Tuning a minibinder against a ParB/Sulfiredoxin domain

The target is a ParB/Sulfiredoxin domain-containing protein from Erysipelotrichales.

Target sequence: MKIEAAALSEIQFKECAYPKTLKDSLKRIGLNFPIHVRKLRDGYQCVDGAKRLSAIQQILKEDPAFHKFQSIRILVVETARTAPPYHLHNHH

Starting binder sequence: NILKEKGMKVGNLEVELLDSSIIEDYVGFWATIKDKKTGEIIDFDMAFNVKNKRLRRKILRLVSSFKKAYKKKNVKEAVKTVDELYEEYKKLNQ

Structure prediction before any mutation:
């Protein structure tokens, strides 16, 4: 349970559609709930937050110096070959 | 009550769910309430780090209730559940 920071370029994610209101809210108040990632040898892989990352990517494309997302709050989930984080994402 | 604090009327409100997530001990919830009359937008962007099983169950139940109300376009109930979530959020962050 460690909230860290990463540049967008360090996070692998699948681009996806997002509502414009999400992008607007991100610009207004930034990112509070961290992007959940798995640690890779070189960088991170997104496990939760691809929609938010897609919106952040567009924000930075429009304004590369946008101050709120020069660094992105991330939470590294433990990844074990026999204990995947997916069972922790299932609903109870 | 956020509606009383802002002088907002339910009939003027639009609610949008931007994100909800459950990972380990974290529950994330992000919704907006917009006053169509004034154009004011309030972001309810809440992260709950809940290890307490009873509290976690309460938070998940409130999020589920919001989603049900939201899908039915029951603005009054959706706003009520956001307000309840916000009260729990304030308790955890004081």
């Amino acid at each position: 349970m460690k909230i860290e920071a990463a540049a967008l370029s360090e996070i692998q994610f699948k681009e996806c559609a997002y509502p414009k209101t999400l992008k607007d809210s991100l610009k207004r108040i930034g990112l509070n709930f961290p992007i959940h990632v798995r640690k890779l040898r070189d960088g991170y892989q997104c496990v939760d937050g691809a929609k938010r990352l897609s919106a952040i990517q567009q924000i930075l494309k429009e304004d590369p110096a946008f101050h709120k997302f020069q660094s992105i709050r991330i939470l590294v989930v433990e990844t074990a070959r026999t204990a995947p984080p997916y069972h922790l994402h299932n609903h109870h | 009550n956020i509606l009383k604090e802002k002088g907002m009327k339910v009939g003027n409100l639009e609610v949008e769910l931007l994100d909800s997530s459950i990972i380990e001990d974290y529950v994330g919830f992000w919704a907006t309430i917009k006053d169509k009359k004034t154009g004011e937008i309030i972001d309810f962007d809440m992260a709950f780090n809940v290890k307490n099983k009873r509290l976690r169950r309460k938070i998940l139940r409130l999020v589920s209730s919001f989603k049900k109300a939201y899908k039915k376009k029951n603005v009054k109930e959706a706003v009520k559940t956001v307000d309840e979530l916000y009260e729990e959020y304030k308790k955890l962050n004081q």

All structures and effects on binding described here come from computational prediction, with none measured in a laboratory.

Q: The starting binder is our first baseline, the design to beat. Its G28 grazes target F33, while its L60 has no steady contact with the target. Do G28I and L60S together leave the target bound more firmly?

A: No, less firmly, according to the prediction, which finds no reliable placement for the binder. Isoleucine may crowd target F33, or serine may weaken the binder's second helix, but the pair cannot separate these effects. Neither is kept.

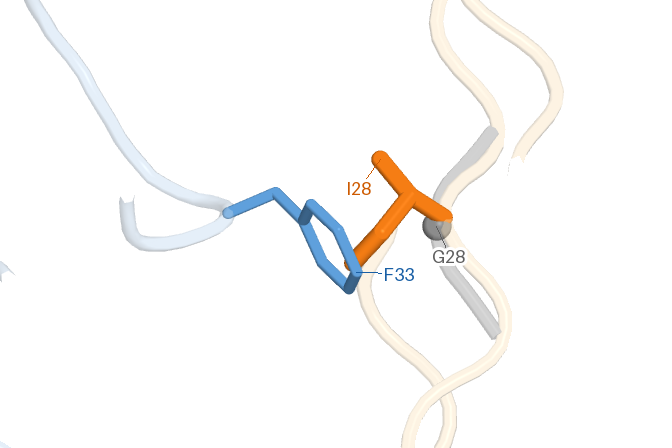
G28I near target F33, overlaid on the baseline pose, with the old residue gray, the new one orange and the target blue. Throughout, dashed lines are the polar contacts of just the one model drawn; only those that persist from model to model count as bonds in the text.

Q: Binder E40, on the third strand, makes no lasting contact with the target. Would you expect the charge reversal E40K to destabilise the complex?

A: No, the complex is predicted to be stabilised, and E40K joins the baseline. The lysine makes no lasting contact either. Elsewhere, binder W30 gains a hydrogen bond to target S25 and contact with L31, and binder D45 bonds to the backbone of target N32. The benefit is probably indirect, perhaps from easing repulsion along an acidic strand.

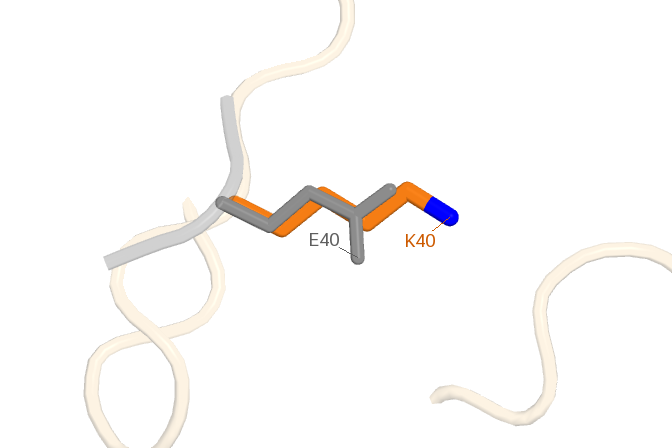
E40K, with no target residue near enough to show.

Q: Binder W30, on the second strand, lies against target L22, S25, L26, I29, L31 and R52 and hydrogen-bonds to S25. Would you expect W30Y to help the binder engage the target?

A: Yes, it is predicted to help, and it is carried forward. The binder shifts, and tyrosine keeps those contacts except L31 while adding a hydrogen bond to the backbone of target L26. A smaller ring tipped with a hydroxyl may fit this largely hydrophobic helix face more comfortably.

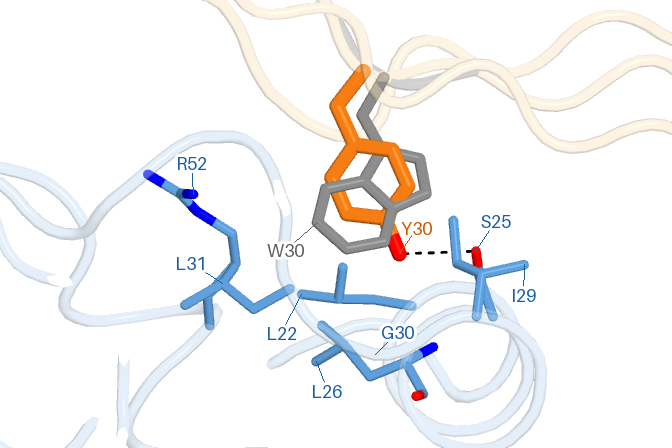
W30Y among target L22, S25, L26, I29, G30, L31 and R52.

Q: Binder I23 sits in a loop, touching target H36 and V77. Could you tell me whether I23R tends to improve or spoil binding?

A: It seems to do neither in the prediction, so the baseline keeps I23. Arginine touches the same residues, the pose moves, and binder Y26 picks up target P34 and H36. The hydrocarbon stem of arginine may stand in for isoleucine.

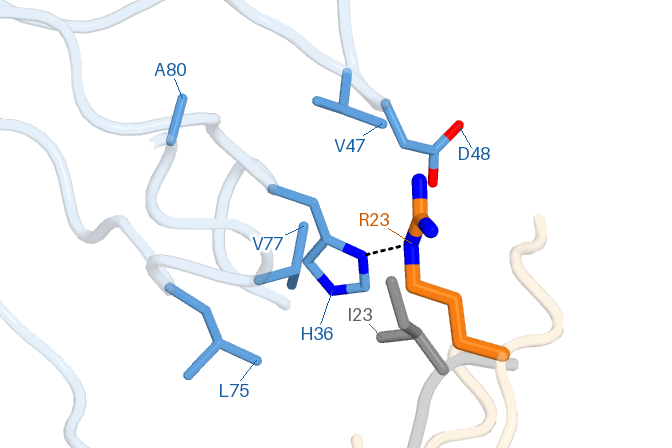
I23R with target H36, V47, D48, L75, V77 and A80.

Q: Binder S21, on the first strand, hydrogen-bonds to target D48, and binder I41, on the third, rests against target R28. I'm curious: do S21F and I41D tighten the hold on the target?

A: No, the predicted hold is far weaker, with no trustworthy pose, and both are dropped. Phenylalanine is bulky and cannot make serine's hydrogen bond, while aspartate removes a hydrophobic surface and is poorly suited to strands. Either could be responsible.

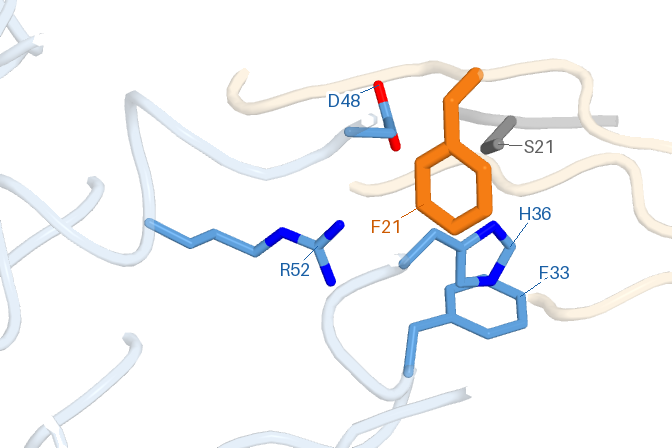
S21F with target F33, H36, D48 and R52.

Q: Binder E16 touches and hydrogen-bonds to target T21. Binder Y30 contacts target L22, S25, L26, I29 and R52, with hydrogen bonds to S25 and the L26 backbone. Would you expect E16D with Y30I to destabilise the complex?

A: No, predicted stability stays about the same, and the baseline stands. In a shifted pose, D16 still bonds to target T21, I30 touches only target R52, and binder D43 settles against target S25. The contacts do not explain why losing so much at position 30 costs so little.

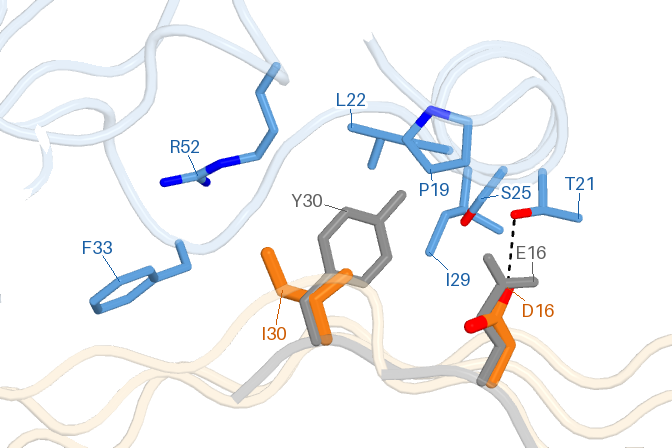
Y30I and E16D with target P19, T21, L22, S25, I29, F33 and R52.

Q: Binder I23 touches target H36 and V77, and binder A47, on the third strand, meets target F33. Would you expect I23R combined with A47G to help engagement?

A: Yes, the model says it should, and both enter the baseline. R23 touches target H36, and G47 only brushes target N32 and F33. As the binder repositions, its L18 backbone bonds to target K51, its D19 leans on target R52, and its Y30 reaches target F33. Since I23R alone was neutral, A47G appears to matter, by itself or together with arginine. Losing a methyl group may let the sheet settle differently.

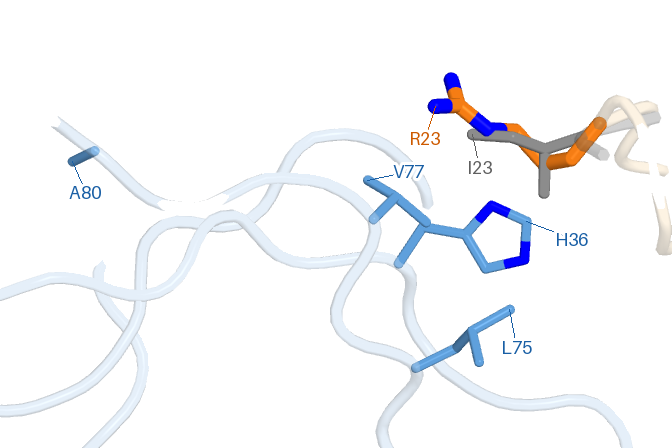
I23R with target H36, L75, V77 and A80.

Q: Binder T32, on the second strand, only skims target S25 and R28. Does T32V tend to improve or spoil binding?

A: It spoils predicted binding badly, leaving no convincing pose, so T32 stays. Valine has nearly the same shape but carries a methyl in place of the hydroxyl. A polar group may be needed beside these polar target residues, though such light contact hardly explains so large a loss.

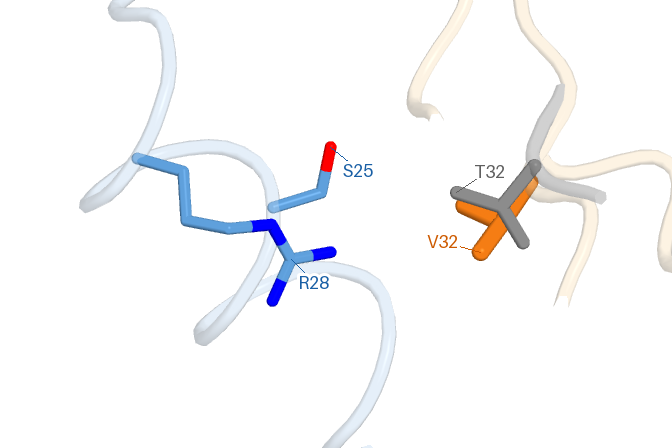
T32V overlaid on the baseline pose, beside target S25 and R28.

Q: Binder D43, on the third strand, hydrogen-bonds to target S25, forms a salt bridge with R28 and touches I29. I'd value your insight: does D43E leave the target more firmly bound?

A: No, far less firmly in the model, which cannot place the variant with confidence. D43 is retained. The charge is unchanged, so the extra methylene probably carries the carboxylate beyond the spot where it can serve both target S25 and R28.

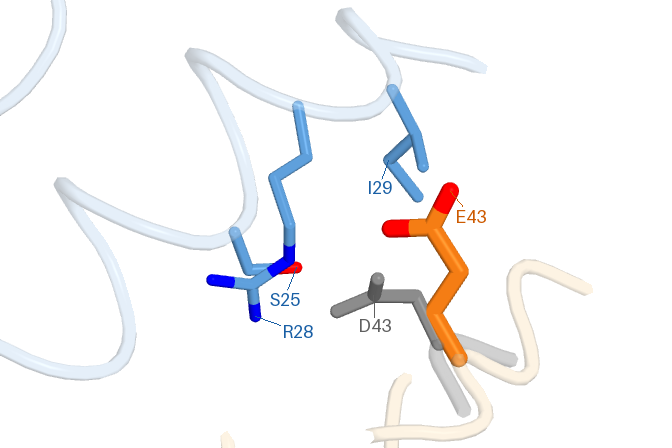
D43E overlaid on the baseline pose, with target S25, R28 and I29.

Q: Binder L55 and T81, in the second and third helices, have no persistent target contacts. Would you expect L55F with T81V to destabilise the complex?

A: No, the computed complex is stabilised, and both are adopted. Neither new residue engages the target. Binder D19 now leans on target K51 instead of R52, keeping its R52 salt bridge, and binder R23 meets target D48. Binder L18 loses its bond to target K51, and binder S21 loses contact with target F33. These exchanges do not clearly explain the gain, which might come from packing within the binder.

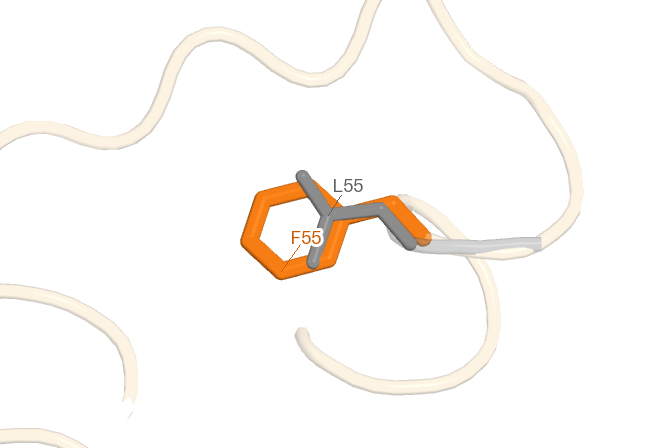
L55F, with the earlier binder overlaid on the new pose and no target residue close enough to show.

Q: Binder D19 touches target K51 and pairs with R52, while binder R23 lies against target D48. Would you expect D19E and R23Y to help the binder engage?

A: No, they are predicted to hinder it greatly, and neither is kept. Y23 touches target H36 and D48 and hydrogen-bonds to D48. E19 preserves the salt bridge but brings its negative charge close to target D48. That repulsion may outweigh the new bond, although neither mutation is tested alone.

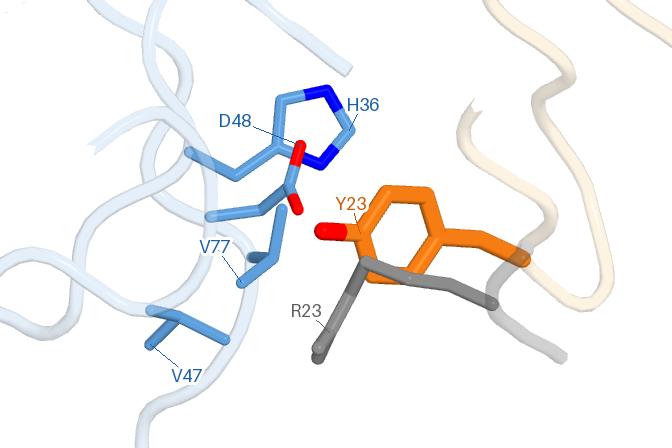
R23Y with target H36, V47, D48 and V77.

Q: Binder Y26, on the second strand, nestles among target M1, F33, H36 and L75, and binder I41 touches target R28. Could you say whether Y26W with I41L improves or spoils binding?

A: The pair severely spoils predicted binding and is discarded. The pose shifts, and W26 keeps target F33 and H36 but loses M1 and L75, while L41 still touches target R28. Tryptophan may be too large for this patch, though leucine could share the blame.

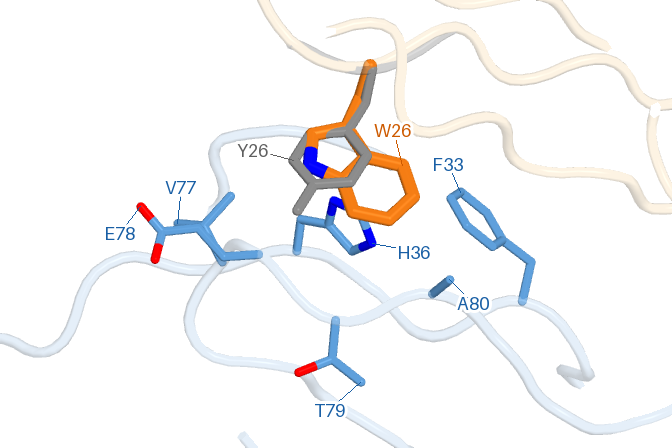
Y26W, with the earlier binder overlaid on the new pose, near target F33, H36, V77, E78, T79 and A80.

Q: Binder E16 hydrogen-bonds to target T21, and binder Y26 contacts target M1, F33, H36 and L75. I wonder, do E16I and Y26H give a firmer grip?

A: No, the predicted grip is much weaker, no dependable arrangement emerges, and the baseline is unchanged. Isoleucine's side chain cannot hydrogen-bond, and histidine offers a smaller, more polar ring to a mostly hydrophobic patch. Either or both may contribute.

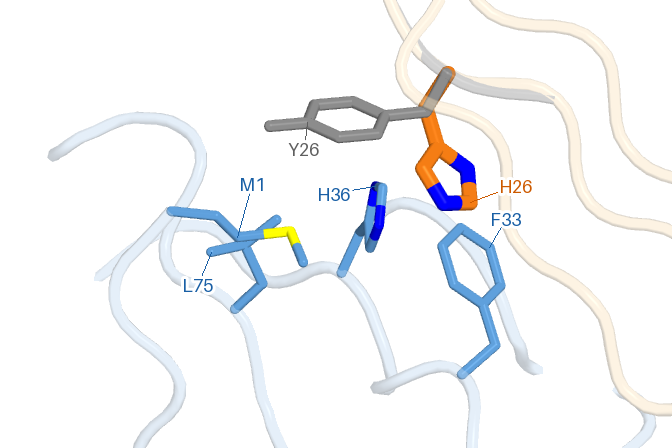
Y26H overlaid on the baseline pose, with target M1, F33, H36 and L75.

Q: Binder R23 rests on target D48, and binder I41 on target R28. Would you expect R23Q with I41D to destabilise the complex?

A: Yes, the modelled complex is strongly destabilised, so both are left behind. Yet Q23 hydrogen-bonds to target H36, and D41 keeps contact with target R28 and adds a salt bridge to it. These attractive contacts do not account for the result. Possible costs are the loss of positive charge near target D48 and another acid close to binder D43.

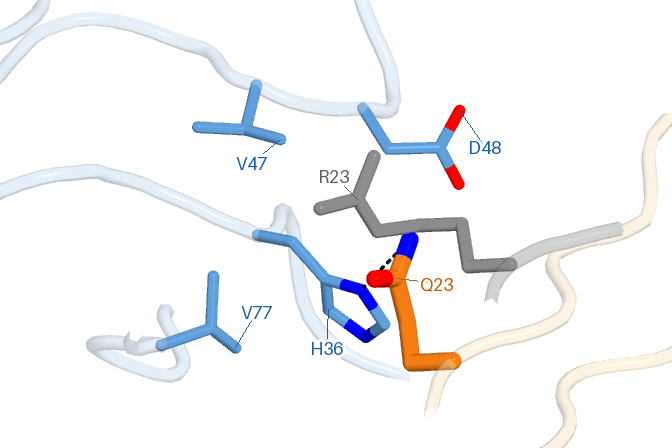
R23Q with target H36, V47, D48 and V77.

Q: Binder I41 has target R28 as its partner. Would you expect I41Y on its own to help engagement?

A: No, it is expected to hinder engagement, and I41 stays. Tyrosine still touches target R28. Binder D19 moves its packing from target K51 to R52, binder R23 moves from target D48 to V77, and binder S21 meets target F33. The compact, beta-branched isoleucine may support the strand and its seating better.

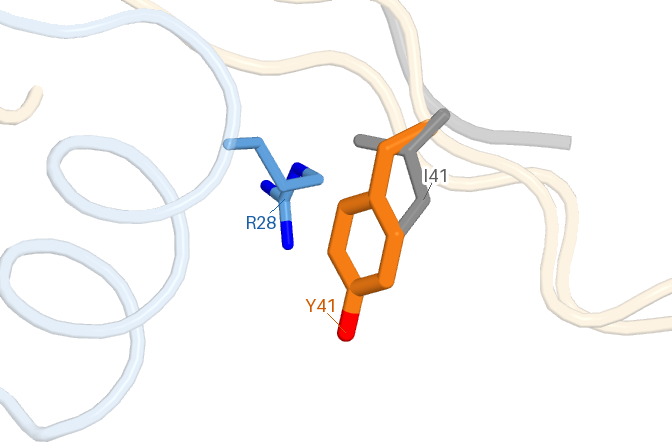
I41Y beside target R28.

Q: Binder S21 hydrogen-bonds to target D48, while binder K71, in the second helix, has no regular target partner. Would you say S21E with K71S improves or spoils binding?

A: Predicted binding is spoiled by a wide margin, with the binder's position left uncertain, and neither is retained. Replacing a small hydrogen-bond donor with an acid next to target D48 is a plausible cause, but K71S cannot be excluded.

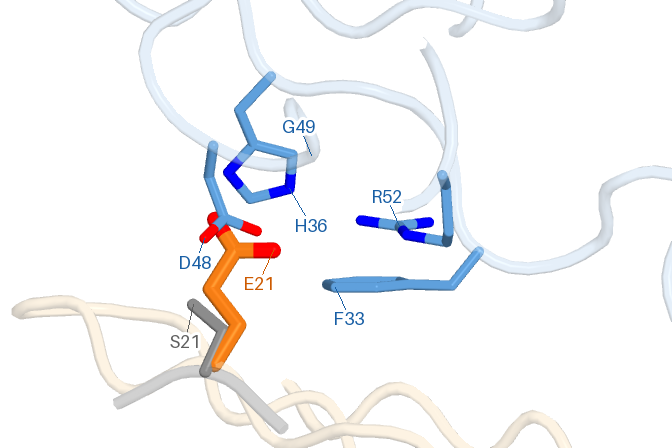
S21E overlaid on the baseline pose, with target F33, H36, D48, G49 and R52.

Q: Binder R23 reaches from its loop to target D48. I'm curious whether you think R23K leaves the target bound more firmly.

A: No, less firmly by prediction, so R23 remains. Lysine keeps both the charge and the contact with target D48, leaving the loss unexplained by contacts alone. Arginine's broad, flat tip may suit this surface better.

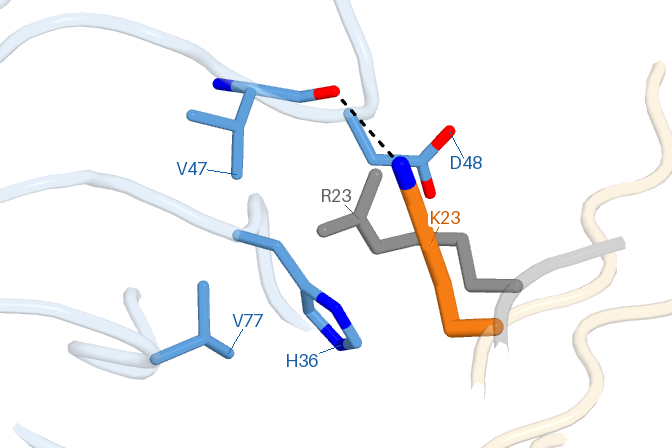
R23K with target H36, V47, D48 and V77.

The best design overall carries I23R, W30Y, E40K, A47G, L55F and T81V. It is predicted to bind far better than the starting binder, and its interface is modelled with confidence.

Final binder sequence: NILKEKGMKVGNLEVELLDSSIREDYVGFYATIKDKKTGKIIDFDMGFNVKNKRFRRKILRLVSSFKKAYKKKNVKEAVKVVDELYEEYKKLNQ

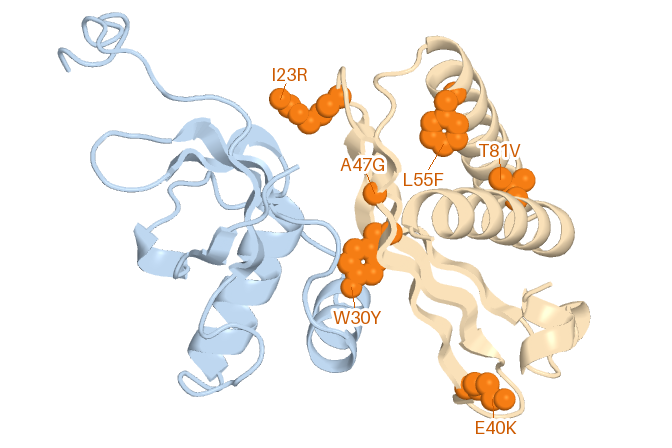
The whole final complex, with the target pale blue, the binder pale orange and side chains that differ from the start as orange spheres.

Against the target helix running from T21 to I29, the predictions favor hydrophobic contact edged with well-placed polar groups. Binder E16 bonds to target T21, binder L18 covers target T21 and L22, and binder Y30 lies along the helix and bonds to target S25. Tyrosine does better there than tryptophan, although isoleucine is tolerated alongside E16D. Near target S25 and R28, the preferred binder residues are a short acid at 43, threonine over valine at 32, and isoleucine at 41.

Around target D48, K51 and R52, the predictions favor binder D19 for its salt bridge, a small hydrogen-bond donor at 21, and arginine over lysine at 23. Binder Y26 covers target M1, F33, H36 and L75, while binder D45 and Y89 hydrogen-bond to target N32. The favored design also has glycine at 28 and 47, near target F33, and carries K40 and the F55 and V81 pair without steady target contact.

The clearest things to avoid in the binder, each predicted to hurt on its own, are D43E, T32V, I41Y and R23K. Paired mutations also cast doubt on bulk or negative charge at 21, a longer acid at 19, other rings at 26 and aspartate at 41. Above all, the predictions favor side chains of matching length and shape, since preserving a charge or adding a hydrogen bond is often not enough.